# Side-chain changes in an antibody Fv against a Streptomyces protein

The target was a peptidoglycan binding-like domain-containing protein from an unclassified Streptomyces, possibly a single domain of it: MTLSYGDEGPEVEDLQWRLRAAWVYFGPVDGRYGNKVREAVREFQRWRSIQGDPLGVYGPSTRAALEGEQSGN

The starting binder was an antibody Fv, numbered here sequentially along each chain: VH: EVQLVQSGAEVKKPGESLKISCKGSGYTFTNYYIGWVRQMPGKGLEWMGIIDIRFLTTRYSPSFQGQVTISADKSISTAYLQWSSLKASDTAMYYCARTNIDETGSLALGYWGQGTLVTVSS VL: QSVLTQPPSVSGAPGQRVTISCTGSSSDLRADDYVHWYQQLPGTAPKLLIYGNDERASGVPDRFSGSKSGTSASLAITGLQSEDEADYYCQSSLKKKKRIVFGGGTKLTVL

The predicted pose of the binder on its target:
Amino acid sequence: MTLSYGDEGPEVEDLQWRLRAAWVYFGPVDGRYGNKVREAVREFQRWRSIQGDPLGVYGPSTRAALEGEQSGN
Amino acid sequence: EVQLVQSGAEVKKPGESLKISCKGSGYTFTNYYIGWVRQMPGKGLEWMGIIDIRFLTTRYSPSFQGQVTISADKSISTAYLQWSSLKASDTAMYYCARTNIDETGSLALGYWGQGTLVTVSS
Amino acid sequence: QSVLTQPPSVSGAPGQRVTISCTGSSSDLRADDYVHWYQQLPGTAPKLLIYGNDERASGVPDRFSGSKSGTSASLAITGLQSEDEADYYCQSSLKKKKRIVFGGGTKLTVL
């Protein structure tokens, strides 16, 4: 279940909360995958050296890393 | 309206413990960060640390890491700042502040408590 | 010492314009980091004046304005009034270092 720029909905809202917990996103939790969400995903990928997803795209590798860091969320 | 109300002034001796509080109202407490800021007498503002209330995760300024504990109790909309052993150099005003959430994603501190004066003297 | 450098004091006469600078190194304050400004009147808690480099907080008169260029930010106060006598602080969230930082503060005296 990959999320990317332009996506909307509850899964993007959950992503925004997780990126906030990871200290890479401080914008509104509005369920919209805009430029600030894409930048946050890119920064998380760089800082964690994620290799399996395109930069700025929340794919399986990035999801596994982010959810694993914040288990129970 | 958003309010942050802090616990009252404290007069303590070196070596004593202390926990001061910051109660938030007028907003959804779990949606925001609470930061703590120290101001020593006649000095500027110093960021001590911040807590994400939703996840109860904290980040500390390097100067305060290991020196204080920041925590919160979601059930009573209250954040805390705590010392296990006070020093005279901890004499200061302590503010809590809530972040804004806006399009800049920039962590401005839009709402401040009234401050808690802590005096530590022998 | 502060990561963000402000002059310790500035002064101006009523009606004049004053500016207060806030400067960081490029390794500490990046061009895409935002700067915020706070006013602290004597004996009171700080109050947010300007956020996001140049946006006025609610209730702040338009004679207060902010700007940022690269690693240097500025607060401008026009039409200086006696009630503007206060301490002023800049603040940023340093994305790379995952920190909030304040400048050292500037005491504004109205002559």

The site combined helical target residues, including Trp17, Arg20, Ala21 and Trp47, with a loop bearing Trp23 and Phe26. The heavy chain initially covered the target from Trp17 to Pro28, while light CDR-L3 approached its Trp23, Lys36 and Trp47. All structures and effects on binding were computed rather than measured.

## 1. Heavy Phe55Ile

Heavy Phe55, in CDR-H2, rested against target Trp17 and Ala21. Introduced into the starting design, Phe55Ile produced a loss in predicted binding. The mutant could not be placed reliably, so a need for the flat aromatic ring was only an inference.

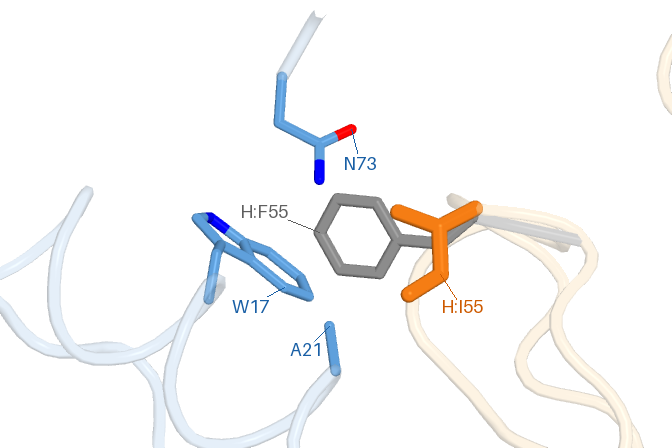
Heavy Phe55Ile overlaid on the earlier pose near target Trp17, Ala21 and Asn73, with the old side chain gray, the new one orange and target residues blue. Here and below, any dashes link polar atoms that lie close in one sampled model; some don't hold up in repeat predictions, and the text doesn't count them.

## 2. Heavy Asn31Ser

In CDR-H1, heavy Asn31 touched target Trp17 and made a backbone hydrogen bond to Arg20. With Asn31Ser in place, modelled binding was weaker than for the running best. No dependable pose emerged, although serine may have been too short to reach Trp17.

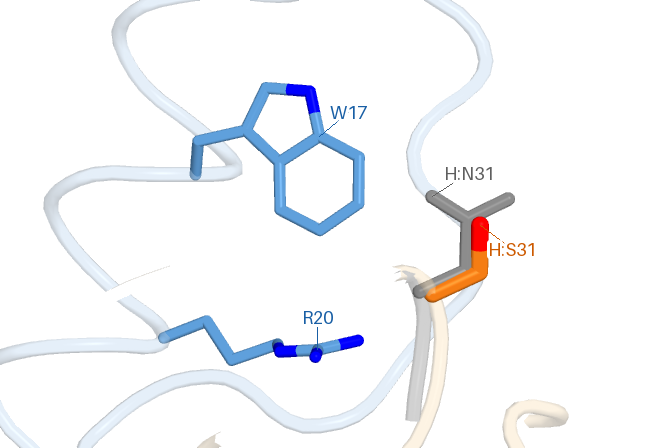
Heavy Asn31Ser overlaid on the earlier pose, beside target Trp17 and Arg20.

## 3. Heavy Asp52Asn

Heavy Asp52, in CDR-H2, formed a salt bridge with target Arg20. Under Asp52Asn, predicted affinity went down. The mutant's placement was uncertain, but a neutral amide cannot preserve a charge pair, which probably mattered in the starting pose.

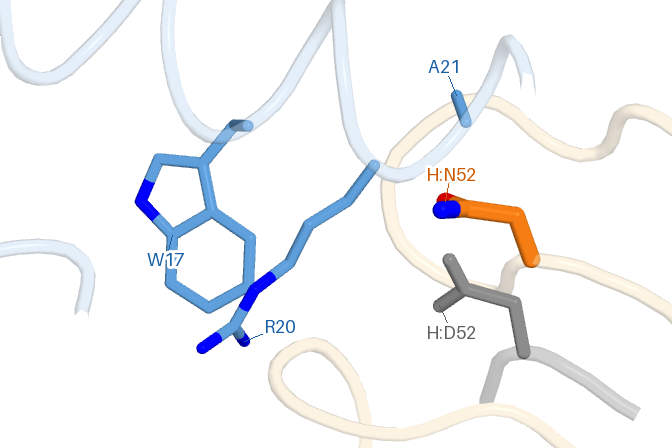
Heavy Asp52Asn with target Trp17, Arg20 and Ala21.

## 4. Light Lys95Arg

Light Lys95, in CDR-L3, lay near the like charge of target Lys36. Introducing Lys95Arg produced a gain in computed binding, and this mutant became the running best.

The pose shifted, and the arginine paired with target Glu43, hydrogen-bonded to the Trp23 backbone and lay against Trp23 and Trp47. Heavy Phe55 and Thr57 reached target Gln70, while heavy Asp52 lost its salt bridge. Relief of repulsion and the new seating may have mattered as much as the arginine's own bonds.

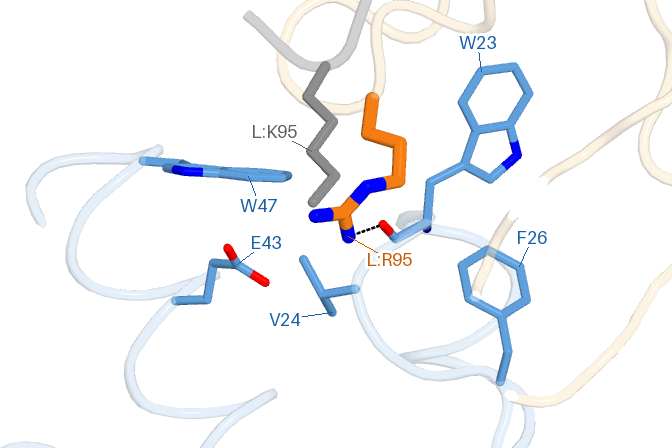
Light Lys95Arg in the new pose, with target Trp23, Glu43 and Trp47.

## 5. Heavy Ile101Val

Heavy Ile101, in CDR-H3, now leaned on target Arg20. With Ile101Val in place, predicted binding was weaker than for the running best. Valine only grazed target Arg20, Gly27 and Pro28, and heavy Tyr33 and Ile50 lost their packing against target Trp23. The extra carbon of isoleucine apparently supported a close fit.

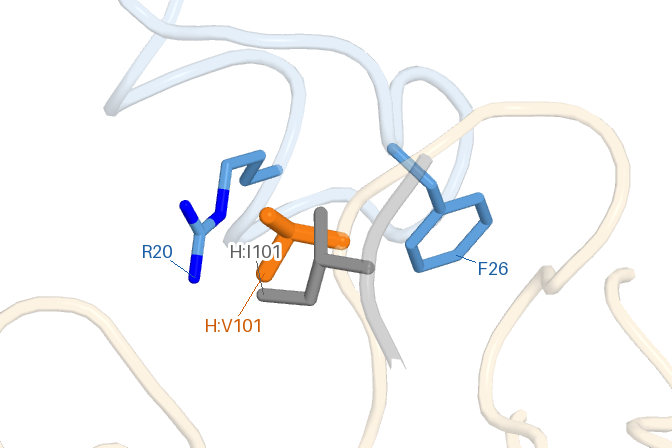
Heavy Ile101Val in the new pose, with target Arg20 and Phe26.

## 6. Heavy Phe55Met

In the running best, heavy Phe55 contacted target Trp17, Arg18, Ala21 and Gln70. Under Phe55Met, expected affinity fell sharply. Methionine held no stable contact, and heavy Asn31 left target Trp17. Together with the isoleucine mutant, this suggested that the helical patch favored a broad, rigid ring over other hydrophobic shapes.

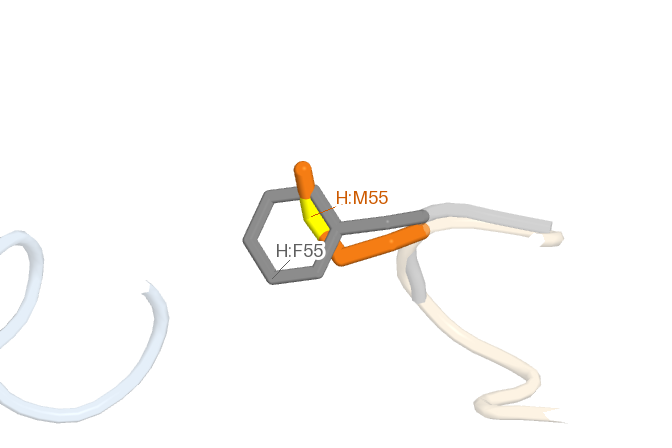
Heavy Phe55Met in the new pose, with no target residue near enough to draw.

## 7. Heavy Arg54Ile

Heavy Arg54, in CDR-H2, lay against target Trp17. Introduced into the running best, Arg54Ile produced a loss in modelled binding. The Fv moved, isoleucine met target Val29 instead, and heavy Tyr33 lost its hydrogen bonds to the target backbone. Arginine's long cationic side chain suits an indole face and may have anchored the pose.

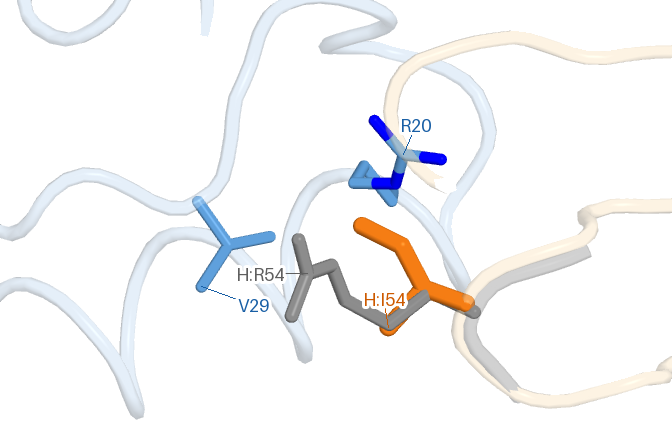
Heavy Arg54Ile in the new pose, with target Arg20 and Val29.

## 8. Heavy Glu103Tyr

Heavy Glu103, in CDR-H3, formed a salt bridge with target Lys36. With Glu103Tyr in place, predicted binding was about the same, and the running best was retained. Tyrosine found no lasting partner, which implied that the bridge had contributed little net benefit.

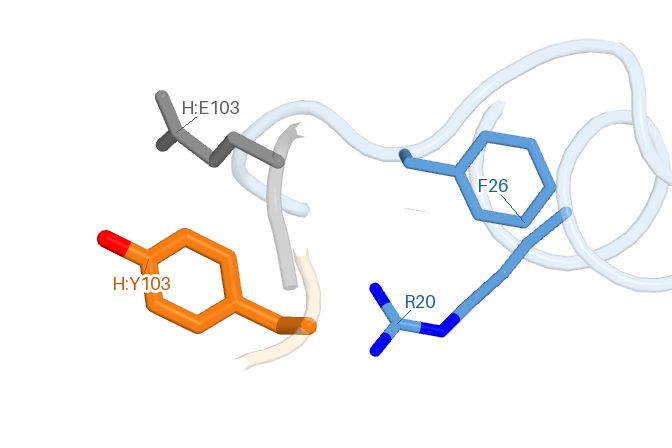
Heavy Glu103Tyr in the new pose, with target Arg20 and Phe26.

## 9. Heavy Leu107Trp

Heavy Leu107, also in CDR-H3, nestled against target Trp23 and Phe26. Under Leu107Trp, computed affinity went down. Tryptophan kept both partners, but heavy Tyr33 and Ile50 lost contact with target Trp23. The larger ring probably crowded its neighbors off the loop.

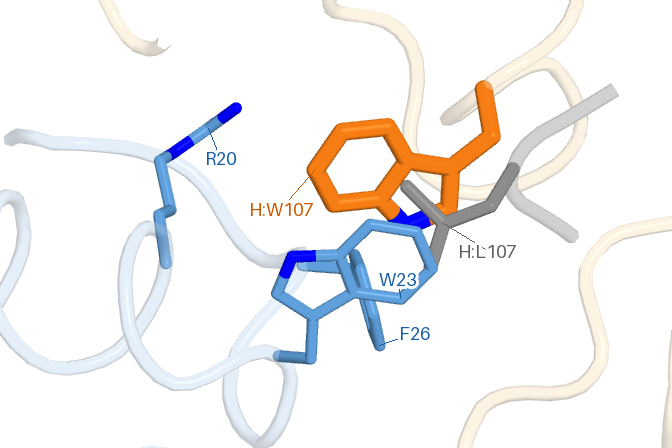
Heavy Leu107Trp with target Arg20, Trp23 and Phe26.

## 10. Light Arg95Ile

Light Arg95 engaged target Trp23, Glu43 and Trp47. Introducing Arg95Ile produced no net change in predicted binding, and arginine was kept. The pose shifted again, with isoleucine settling on target Phe26. Arginine's polar bonds thus seemed replaceable, and its earlier advantage may have come partly from removing a poorly placed lysine.

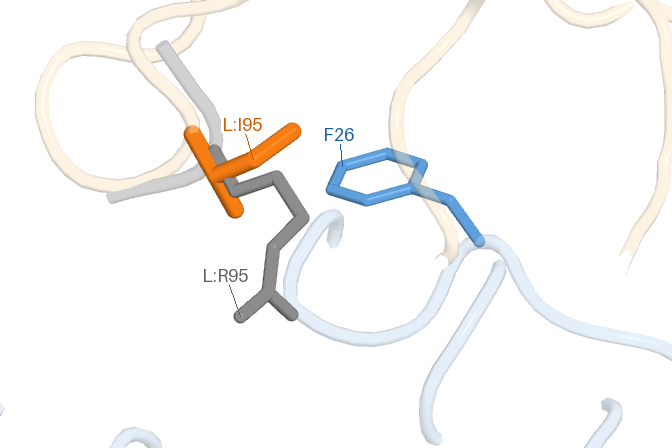
Light Arg95Ile in the new pose, with target Phe26.

## 11. Light Ser93Thr

Light Ser93, in CDR-L3, only brushed target Trp23. With Ser93Thr in place, modelled binding was weaker than for the running best. Threonine made fuller contact with Trp23, but heavy Phe55 lost target Arg18 and Gln70. The added methyl group may have disturbed packing across the interface.

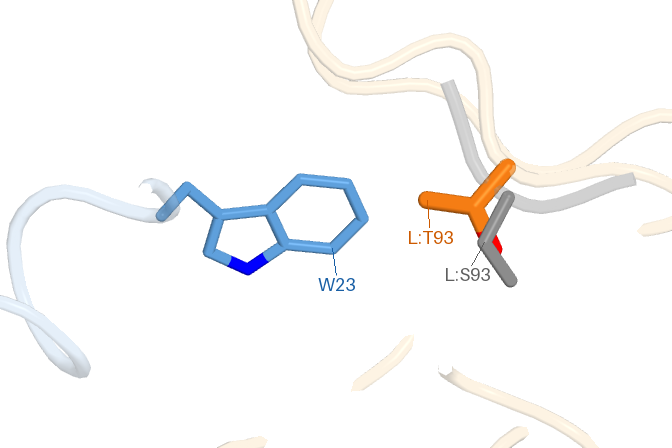
Light Ser93Thr in the new pose, with target Trp23.

## 12. Light Ser93Arg

The same serine at the edge of target Trp23 was next changed to arginine. Under Ser93Arg, predicted affinity dropped steeply. The arginine formed a salt bridge with target Glu43, but the Fv shifted, separating heavy Asn31 from target Trp17 and heavy Phe55 from target Arg18. As with threonine, added bulk appeared to cost more than the new contact returned.

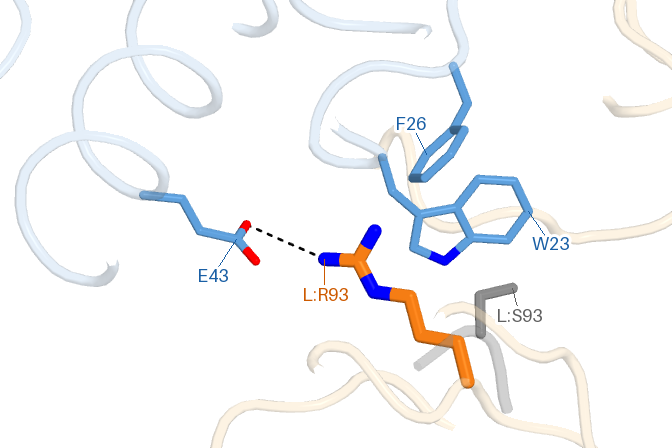
Light Ser93Arg in the new pose, with target Trp23, Phe26 and Glu43.

## 13. Heavy Asp52Ser

Heavy Asp52 by now made only glancing contact with target Ala21. Introduced into the running best, Asp52Ser produced no net change in computed binding and was not carried forward. Serine touched Ala21 just as lightly. The contrast with Asp52Asn suggested that the charge mattered only while paired with target Arg20, although the replacements also differed.

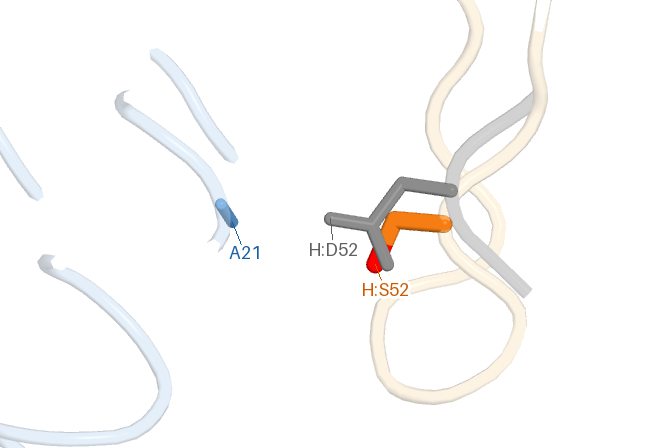
Heavy Asp52Ser with target Ala21.

## 14. Heavy Thr57Tyr

Heavy Thr57, in CDR-H2, sat against target Gln70. With Thr57Tyr in place, binding was predicted to be weaker than for the running best. Tyrosine made no persistent contact, while heavy Tyr33 lost target Trp23 and heavy Phe55 lost target Arg18. The ring was perhaps too large for this edge of the site.

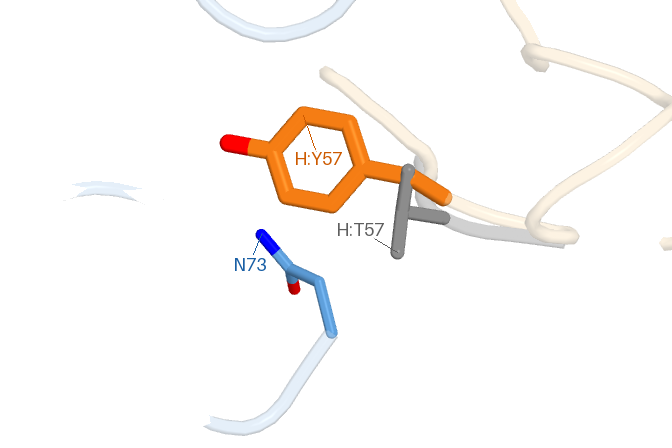
Heavy Thr57Tyr in the new pose, with target Asn73.

## 15. Heavy Glu103Arg

Heavy Glu103 was still paired with target Lys36. Under Glu103Arg, modelled affinity went up, and the change joined light Lys95Arg in the running best. Arginine merely skimmed target Phe26, and contacts elsewhere were unaltered, leaving the gain unexplained. Removal of the acid alone seemed insufficient, since tyrosine had brought no benefit.

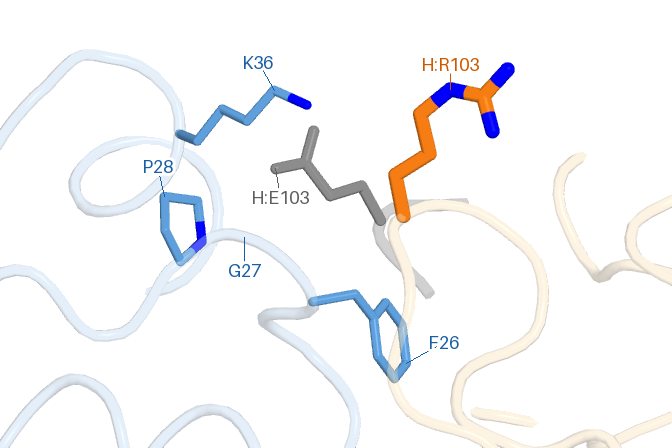
Heavy Glu103Arg with target Phe26, Gly27, Pro28 and Lys36.

## 16. Heavy Tyr33Trp

Heavy Tyr33, in CDR-H1, hydrogen-bonded to the backbone of target Arg20 and Ala21 and touched Trp23. Introducing Tyr33Trp produced a gain in predicted binding, giving a new running best. The indole spread across target Arg20, Ala21, Trp23 and Phe26. Broader packing between helix and loop probably outweighed the lost hydrogen bonds and other forfeited contacts, including that of heavy Thr57 with target Gln70.

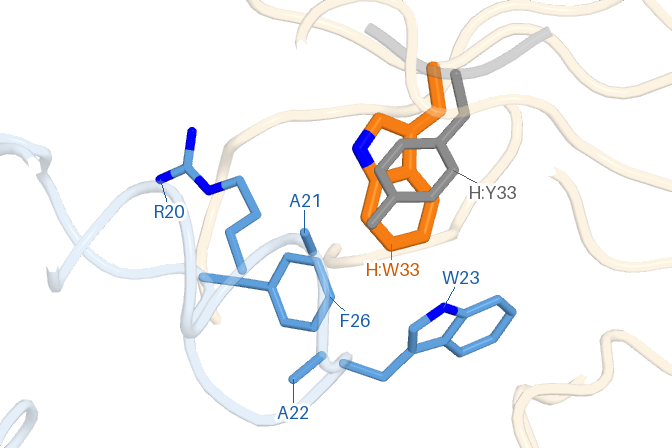
Heavy Tyr33Trp with target Arg20, Ala21, Trp23 and Phe26.

## 17. Heavy Arg54Gly

Heavy Arg54 remained against target Trp17. With Arg54Gly in place, computed binding was far weaker than for the running best. Glycine held no contact, the pose moved, and heavy Asn31, Trp33 and Phe55 each lost packing on the target helix. This supported an anchoring role for arginine, although greater loop flexibility may also have contributed.

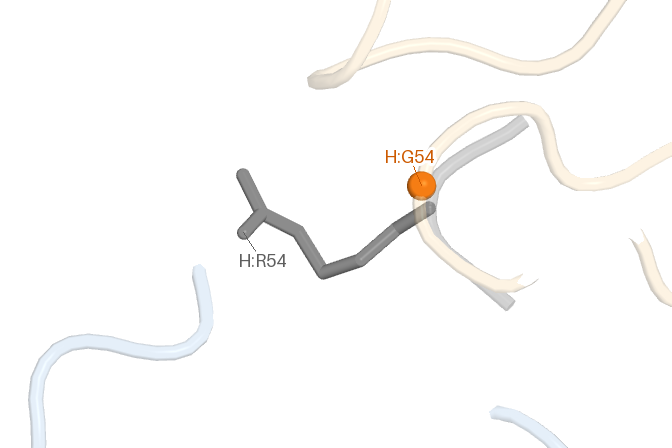
Heavy Arg54Gly in the new pose, with no target residue close enough to show.

## 18. Heavy Ser106Gly

Heavy Ser106, in CDR-H3, lay at the fringe of target Phe26. Under Ser106Gly, expected affinity held steady, and the running best stood. Glycine was equally marginal to Phe26, although heavy Thr57 regained target Gln70. The serine side chain appeared to contribute little.

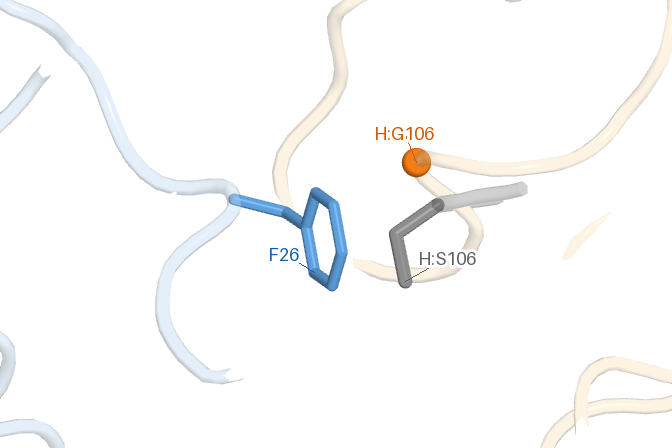
Heavy Ser106Gly with target Phe26.

## The resulting design and the target's preferences

The best design overall combined heavy Tyr33Trp/Glu103Arg with light Lys95Arg: VH: EVQLVQSGAEVKKPGESLKISCKGSGYTFTNYWIGWVRQMPGKGLEWMGIIDIRFLTTRYSPSFQGQVTISADKSISTAYLQWSSLKASDTAMYYCARTNIDRTGSLALGYWGQGTLVTVSS VL: QSVLTQPPSVSGAPGQRVTISCTGSSSDLRADDYVHWYQQLPGTAPKLLIYGNDERASGVPDRFSGSKSGTSASLAITGLQSEDEADYYCQSSLRKKKRIVFGGGTKLTVL

It was predicted to bind far better than the starting Fv, and its interface was modelled with confidence.

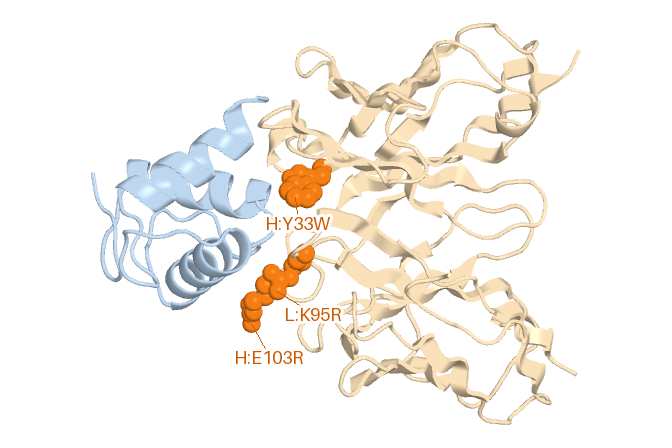
The final complex, with the target pale blue, the binder pale orange and side chains differing from the start as orange spheres.

The predictions favored a binder that covered both the target's Trp17–Ala21 helical surface and its Trp23–Phe26 loop. On the helix, they preferred a long arginine at heavy 54, an aromatic phenylalanine at heavy 55, asparagine over serine at heavy 31 and isoleucine over valine at heavy 101. Tryptophan at heavy 33 spanned the two surfaces, while a medium-sized leucine at heavy 107 suited the loop. At light 95, arginine was preferred to lysine, with isoleucine doing about as well as arginine. Heavy 103 also favored arginine, for reasons the contacts did not reveal.

The predictions disfavored trimming the side chains that held the helix, and adding bulk at light 93, heavy 57 or heavy 107. Heavy 106 tolerated a smaller residue, as did heavy 52 once its charge was unpaired. Salt bridges alone were a poor guide to predicted binding, and a new local contact seldom helped when packing around target Trp17 or Trp23 loosened with it.